# A minibinder against a strand edge and helix of a GH18 domain

A leucine on the target, a GH18 domain-containing protein, sat at the centre of this site, where the sheet and helix of a 63-residue minibinder closed around it. All structures and binding effects described here were predicted by computation, not measured.

Target sequence: MCYTELSQCVVSGGTCDMGASANQVAKNLHDYYSIPYSKIEVTPMIGGNCFPKAQGYIFTLNDVATVSNFAKANGLGGVHFWSLERDNDCPPGAAYWLCNTYGVAGLFGFTKKFLTYFQ

Starting binder: MKRIRAELPNYTIEIDDDGDFYIRSKKTGEILDYEKDAREALEIIQRLAEREGGSFHVRIRAN

Predicted starting complex, target first:
Amino acid sequence: MCYTELSQCVVSGGTCDMGASANQVAKNLHDYYSIPYSKIEVTPMIGGNCFPKAQGYIFTLNDVATVSNFAKANGLGGVHFWSLERDNDCPPGAAYWLCNTYGVAGLFGFTKKFLTYFQ
Amino acid sequence: MKRIRAELPNYTIEIDDDGDFYIRSKKTGEILDYEKDAREALEIIQRLAEREGGSFHVRIRAN
């Protein structure tokens, strides 16, 4: 999920709440299209969002908790993320395809954080 | 047991409970690489993504 404008997402404190925004997509599928949560999967884009040069919002390690807790509470069919090769640090900024542009997760930090909520 | 699975059209990456990385060919089913060092595994993963012109989507299993 790639956001560049506040109108595209759930807003909190003047910024985009990336975890809540991913969860809202699942809620909309469930509430408006009558799809069971067990058939819904979410795929957040980790770290800096939007490519190539737009400064997007950032999916953080705190957003991992938000998405993971929602998925567990509602029995989502799956949680995925884009992408494994990005799961390493570089400075915050717009999305880059070989690192997280978040800067503080560590090597495979998003992978490790997601795993704390599953299995 | 594999905890994480990530895929491109021709490869899968599996990470087991010990944190070891297995790169598998989807065409043959063979393990092409086994790597215990996370930094070296990242370098291999990045080279495969570049070669395929794609990205490894990571599947996290829900309980």
């Amino acid at each position: 999920m790639c956001y560049t404008e506040l109108s595209q997402c759930v807003v909190s404190g003047g910024t985009c709440d990336m975890g809540a925004s991913a969860n809202q997509v699942a809620k909309n599928l469930h509430d408006y299209y009558s799809i069971p949560y067990s058939k819904i999967e979410v795929t957040p884009m980790i770290g800096g969002n939007c490519f190539p040069k737009a400064q997007g919002y950032i999916f953080t390690l705190n957003d991992v908790a938000t998405v993971s807790n929602f998925a567990k509470a509602n029995g989502l069919g799956g949680v995925h993320f884009w992408s494994l090769e990005r799961d390493n640090d570089c400075p915050p900024g717009a999305a880059y395809w070989l690192c997280n542009t978040y800067g503080v997760a560590g090597l495979f930090g998003f992978t490790k954080k997601f795993l704390t909520y599953f299995q | 047991m594999k905890r994480i699975r990530a895929e491109l059209p021709n490869y899968t990456i599996e990470i087991d409970d010990d944190g070891d990385f297995y790169i598998r060919s989807k065409k043959t089913g063979e393990i092409l690489d086994y790597e215990k060092d996370a930094r070296e595994a990242l370098e291999i993963i990045q080279r495969l993504a570049e070669r395929e012109g794609g990205s490894f989507h990571v599947r996290i299993r829900a309980n």

That leucine was target Leu84. Beside it, the binder's C-terminal strand paired with the backbone of target Val79 and Phe81, while the binder's helix lay across target Glu85, Leu107 and Phe108. Each variant carried replacements in the binder and was compared with the reference, the best design up to that point.

## The helix flank and the paired strand

Phenylalanine 21 to lysine, with arginine 39 to asparagine, was predicted to be an affinity-reducing change. In the binder's sheet, Phe21 had rested on target Phe108, whereas lysine found no lasting partner. On the helix, Asn39 only grazed target Leu107, against which arginine had packed. Contacts also shifted from the binder's first strand to its C-terminal one, apparently without making up for the lost nonpolar cover.

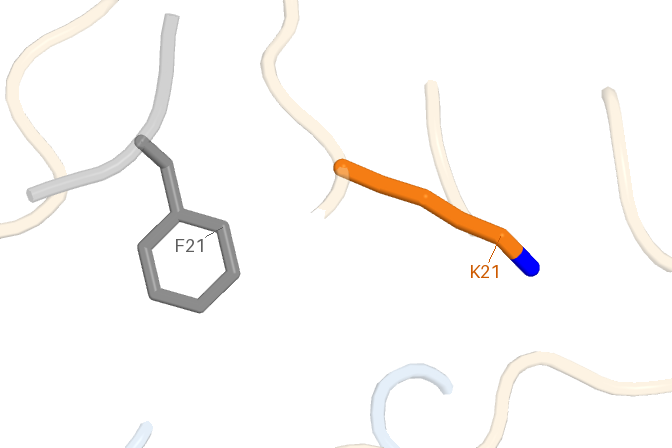
Phenylalanine 21 to lysine, with the old binder laid onto the new pose, the old side chain gray and the new orange; target residues, blue in other close-ups, are too distant to appear. These views use one predicted model apiece and draw its polar contacts as dashes; a bond that most other predictions lack is treated as absent in the text.

The variant with histidine 57 to asparagine and isoleucine 60 to threonine seemed, in the model, to bind about as strongly as the reference. Binder Asn57 lost histidine's contact with target Thr43. Thr60 gave up target Phe118 but kept Phe81 and Phe114 and added a hydrogen bond to the Val79 backbone, perhaps an even trade. Neither replacement was kept.

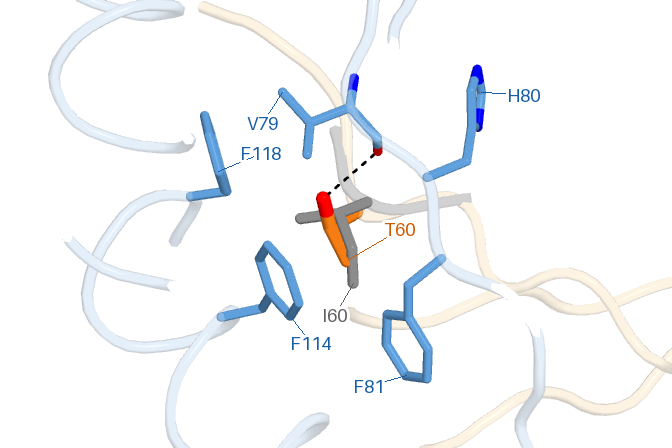
Isoleucine 60 to threonine, with target Val79, His80, Phe81, Phe114 and Phe118.

The thing to know about arginine 59 to glutamate with isoleucine 60 to aspartate is that the pair greatly weakened the predicted interaction. No reliable pose emerged. Binder Arg59 had lain against target His80, and Ile60 among target Phe81, Phe114 and Phe118. Burying a carboxylate among those rings would be costly, a plausible cause, although both residues changed together.

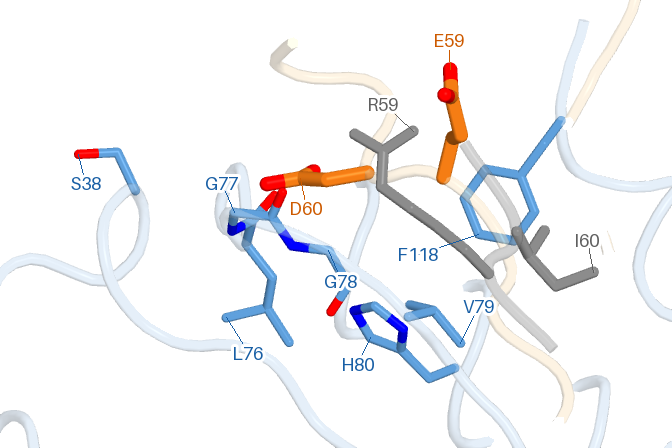
Isoleucine 60 to aspartate and arginine 59 to glutamate, laid onto the earlier pose near target Val79, His80 and Phe118.

In the modelled complex, serine 55 to leucine with valine 58 to tryptophan reduced affinity. Binder Leu55, in the loop before the paired strand, still touched target Trp82 but could not make serine's hydrogen bonds to Trp82 and Glu85. Trp58 reached further, to target Thr111 and Phe114, yet the backbone bond between binder Phe56 and target Leu84 disappeared. The added bulk may have pried the loop away.

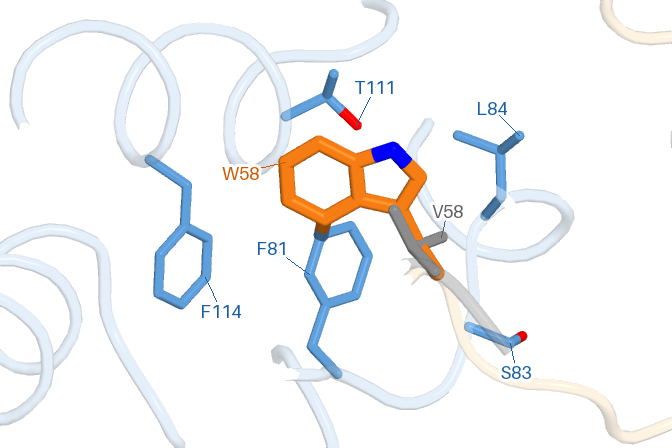
Valine 58 to tryptophan, with target Phe81, Leu84, Thr111 and Phe114.

With arginine 59 to lysine and asparagine 63 to histidine, predicted binding appeared about as strong as before. Binder Lys59, also long and cationic, lay against target His80 as arginine had. The terminal His63 let go of target Gln119 and merely brushed Gly77, suggesting that the Gln119 contact mattered little. The starting design remained the reference.

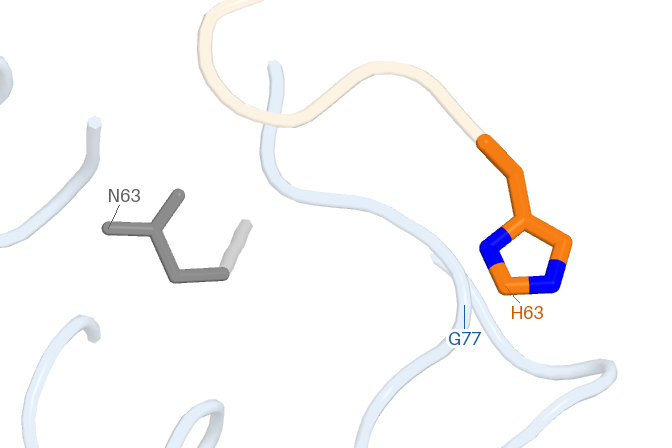
Asparagine 63 to histidine near target Gly77, with the old binder laid onto the new pose.

Taken together, glutamate 50 to alanine and valine 58 to alanine strengthened the computed interaction, and both were carried forward. Binder Ala50, on the helix, lost glutamate's contact with target Trp97. Ala58 kept the backbone bond to target Phe81 and the packing against Phe81 and Leu84. The contacts did not explain the gain, though a smaller side chain might have let the strand seat more easily.

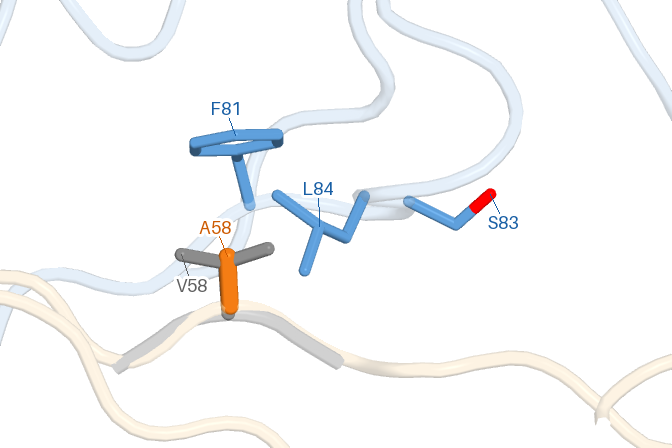
Valine 58 to alanine, with target Phe81, Ser83 and Leu84.

## Around target Trp82, Leu84 and Glu85

Serine 55 to aspartate with arginine 61 to lysine was computed to be an affinity-neutral change and was not retained. Binder Asp55 still hydrogen-bonded to target Trp82 but no longer to Glu85, as expected when a carboxylate replaces a hydroxyl donor. Binder position 61 only skimmed target Phe118 with either side chain.

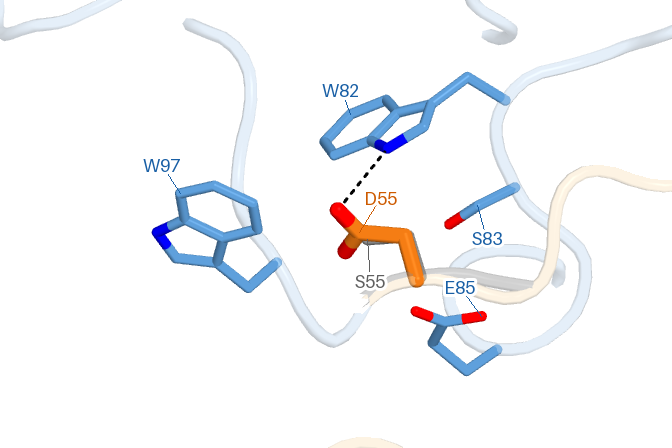
Serine 55 to aspartate, with target Trp82, Ser83, Glu85 and Trp97.

The variant combining isoleucine 45 to arginine and phenylalanine 56 to lysine was predicted to bind far less strongly than the reference, and it could not be placed with confidence. Ile45 on the binder's helix had packed against target Leu84 and Glu85, and the backbone of binder Phe56 had bonded to the same residues. Charges in place of these hydrophobic side chains probably disturbed the packing of helix and loop.

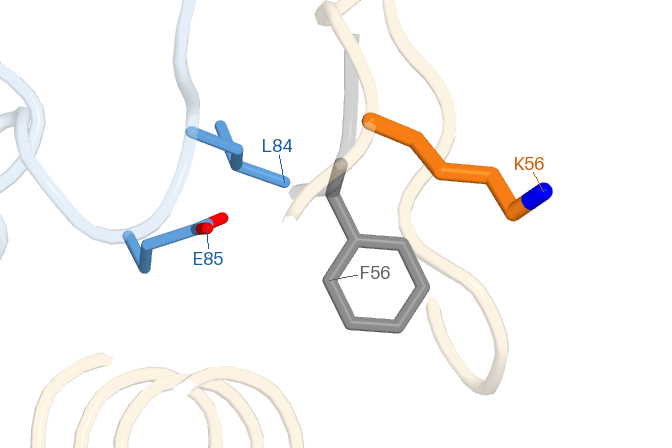
Phenylalanine 56 to lysine, with target Leu84 and Glu85.

The point about isoleucine 15 to phenylalanine with arginine 39 to tyrosine is that it weakened the modelled interaction. From the binder's second strand, Phe15 packed against target Thr111 and Leu115, where isoleucine had scarcely reached Leu84 and Thr111. Tyr39, like arginine in this reference, only grazed target Leu107. The contacts, which if anything increased, offered no explanation.

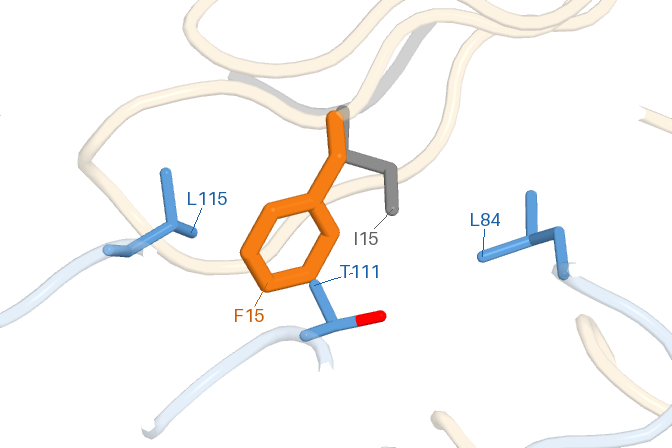
Isoleucine 15 to phenylalanine, with target Leu84, Thr111 and Leu115.

Isoleucine 4 to methionine with arginine 59 to glutamate was an affinity-enhancing change in the prediction and gave the new reference. On the binder's first strand, flexible Met4 packed against target Leu84, whereas isoleucine had met Thr111 and Leu115. Glu59 stayed on target His80, while binder Ile45 gained target Phe108 and binder Ile60 gained target Leu115. The nonpolar surfaces may have fitted better, though neither replacement was isolated. Glutamate's acceptance here also pointed to Asp60 as the earlier problem.

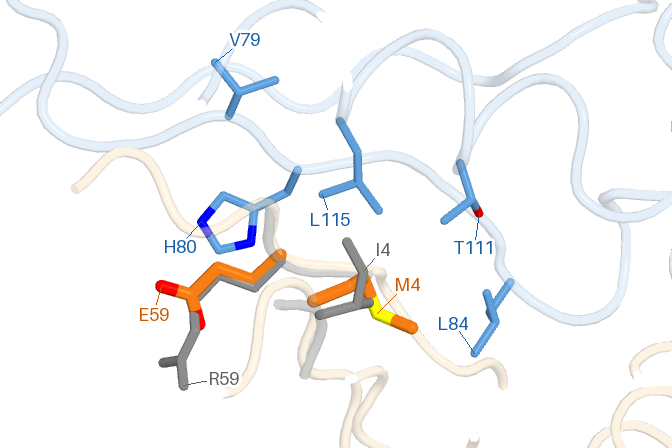
Arginine 59 to glutamate and isoleucine 4 to methionine, with target His80, Leu84, Thr111 and Leu115.

With serine 25 to alanine and alanine 58 to valine, the modelled binder seemed to hold the target far less strongly than the reference did. Binder position 25, in the sheet, had no stable target contact either way. Val58 kept its hold on target Phe81 and added Leu84, while binder His57 moved from target Trp82 to Thr43 and His80. Valine may have shifted the strand, but an effect of Ala25 on the fold could not be excluded.

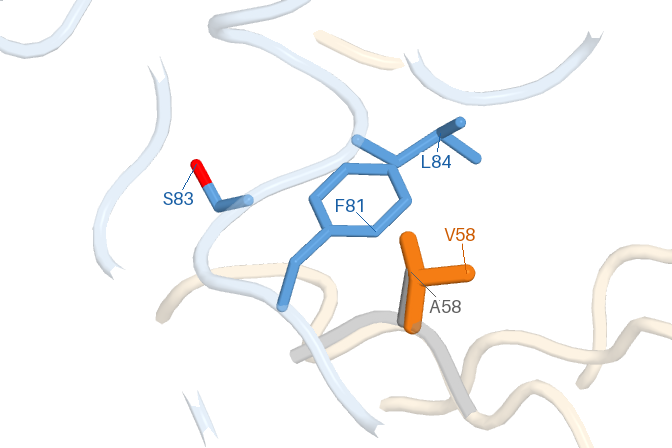
Alanine 58 to valine, with target Phe81, Ser83 and Leu84.

## The helix face and the strand tip

Arginine 39 to lysine together with alanine 62 to lysine left the predicted interaction essentially alone, and the reference stood. Packing loosened to a glancing touch both between binder position 39 and target Leu107 and between position 62, at the strand tip, and target Phe118. Both contacts were probably peripheral.

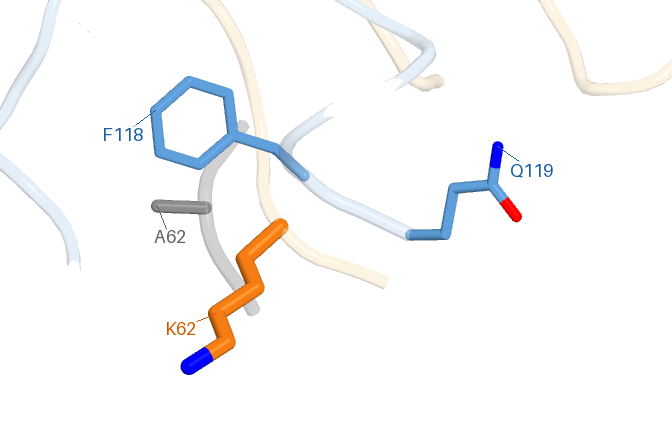
Alanine 62 to lysine, with target Phe118 and Gln119.

For the computed complex, alanine 38 to tyrosine with glutamate 59 to threonine enhanced affinity, and both replacements were kept. Tyr38 on the binder's helix retained alanine's contacts with target Leu107 and Phe108 and extended to Lys112. Thr59, a residue well suited to strands, added a hydrogen bond to target His80 while still packing there. Either the ring or the hydroxyl could have supplied the gain.

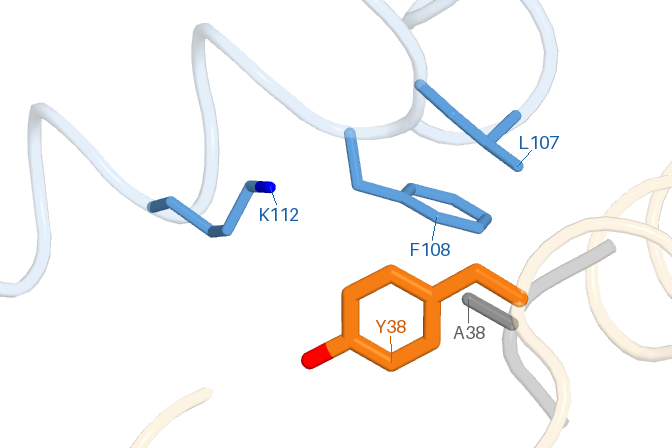
Alanine 38 to tyrosine, with target Leu107, Phe108 and Lys112.

The variant with alanine 49 to valine and alanine 58 to valine appeared, by prediction, to bind less strongly than the reference. Binder Val49 met target Glu85 and Val58 met target Phe81 and Leu84, just as the alanines had, but binder Gln46 lost its packing against Glu85. Branched side chains may have crowded places where a methyl group sufficed.

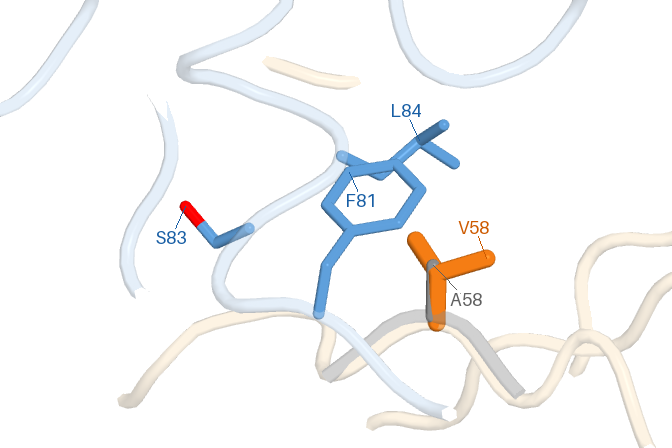
Alanine 58 to valine beside target Phe81, Ser83 and Leu84.

What mattered about glutamate 52 to asparagine with alanine 62 to proline was that it sharply weakened the computed interaction. Binder position 52, on the helix, made no lasting target contact before or after. Pro62 packed against target Phe118, whereas alanine had just brushed Gly78. These contacts did not account for the loss; proline, rigid and lacking an amide hydrogen, may have suited the strand poorly.

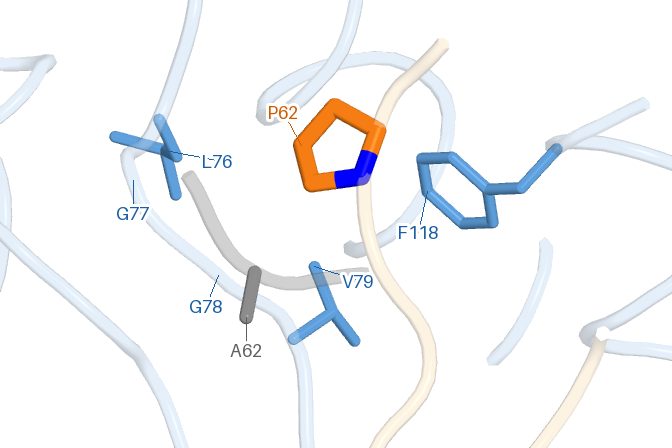
Alanine 62 to proline near target Gly77, Gly78, Val79 and Phe118, with the old binder laid onto the new pose.

Isoleucine 45 to leucine with phenylalanine 56 to tyrosine was modelled as a strongly affinity-reducing change. Binder Leu45 kept target Leu84 and Phe108 but lost Glu85. Tyr56 preserved the backbone bonds to target Leu84 and Glu85 and now packed against both, while binder Ile13 lost Leu84. So large a penalty for conservative replacements suggested a junction sensitive to shape.

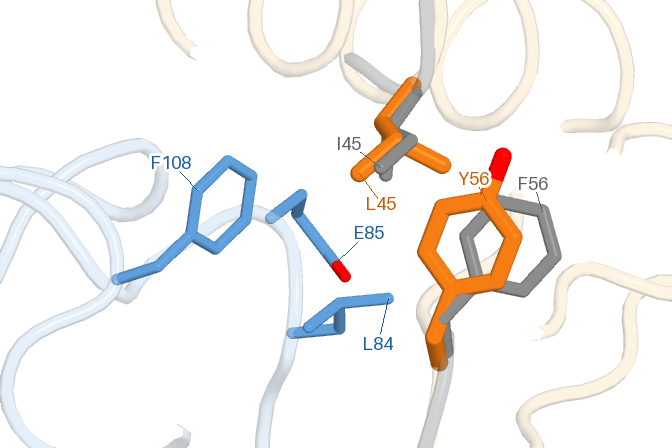
Phenylalanine 56 to tyrosine and isoleucine 45 to leucine, with target Leu84, Glu85 and Phe108.

Given leucine 42 to phenylalanine and alanine 62 to aspartate, predicted binding seemed weaker than that of the reference. On the binder's helix, Phe42 added target Asp87 and Leu107 to leucine's contacts with Glu85, Asn88 and Phe108, but binder Arg39 came off Leu107. Asp62, like alanine, hardly reached the target. The ring may have been too bulky or the charge unwelcome; the contacts did not settle it.

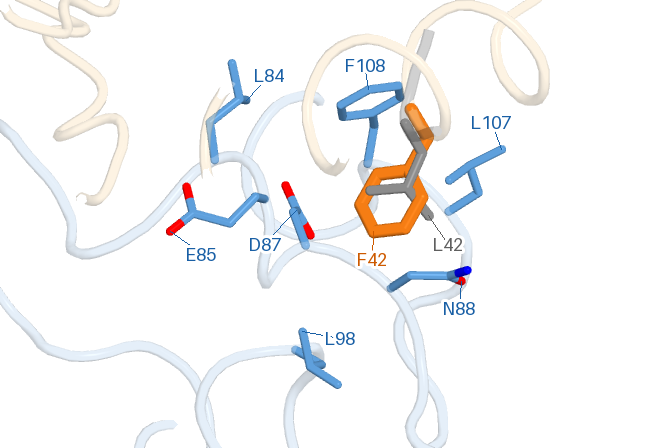
Leucine 42 to phenylalanine, with target Glu85, Asp87, Asn88, Leu107 and Phe108.

## The interface as a whole

The best design combined isoleucine 4 to methionine, alanine 38 to tyrosine, glutamate 50 to alanine, valine 58 to alanine and arginine 59 to threonine. It had a confidently modelled interface and was predicted to bind far better than the starting design.

Final binder: MKRMRAELPNYTIEIDDDGDFYIRSKKTGEILDYEKDYREALEIIQRLAAREGGSFHATIRAN

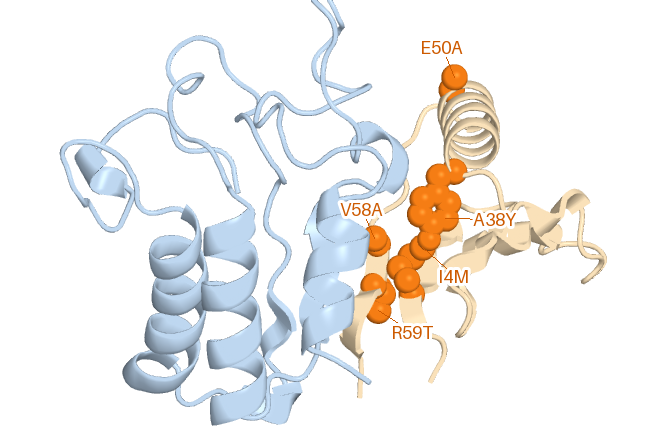
The final complex, with the target pale blue, the binder pale orange and side chains that differ from the start as orange spheres.

The predictions favored a binder whose strand and preceding loop bonded to the backbone of target Val79, Phe81 and Leu84. Along that stretch they favored a small hydrogen-bonding residue at binder position 55 for target Trp82, alanine at 58, threonine at 59 for target His80, and an uncharged, branched residue at 60 among the target's phenylalanines. Binder Met4 and Ile45 covered target Leu84, with binder Phe56 alongside, while binder Phe21, Tyr38 and Leu42 gave target Phe108 nonpolar partners.

Because replacements came in pairs, these single-position preferences remained inferences. The predictions disfavored variants with charge at binder positions 21, 45, 56 or 60, anything larger than alanine at 58, or proline at 62, and even mild joint changes at 45 and 56. Larger side chains often added contacts in variants of lower predicted affinity, so bulk seemed worth adding only where the strand and helix could stay seated.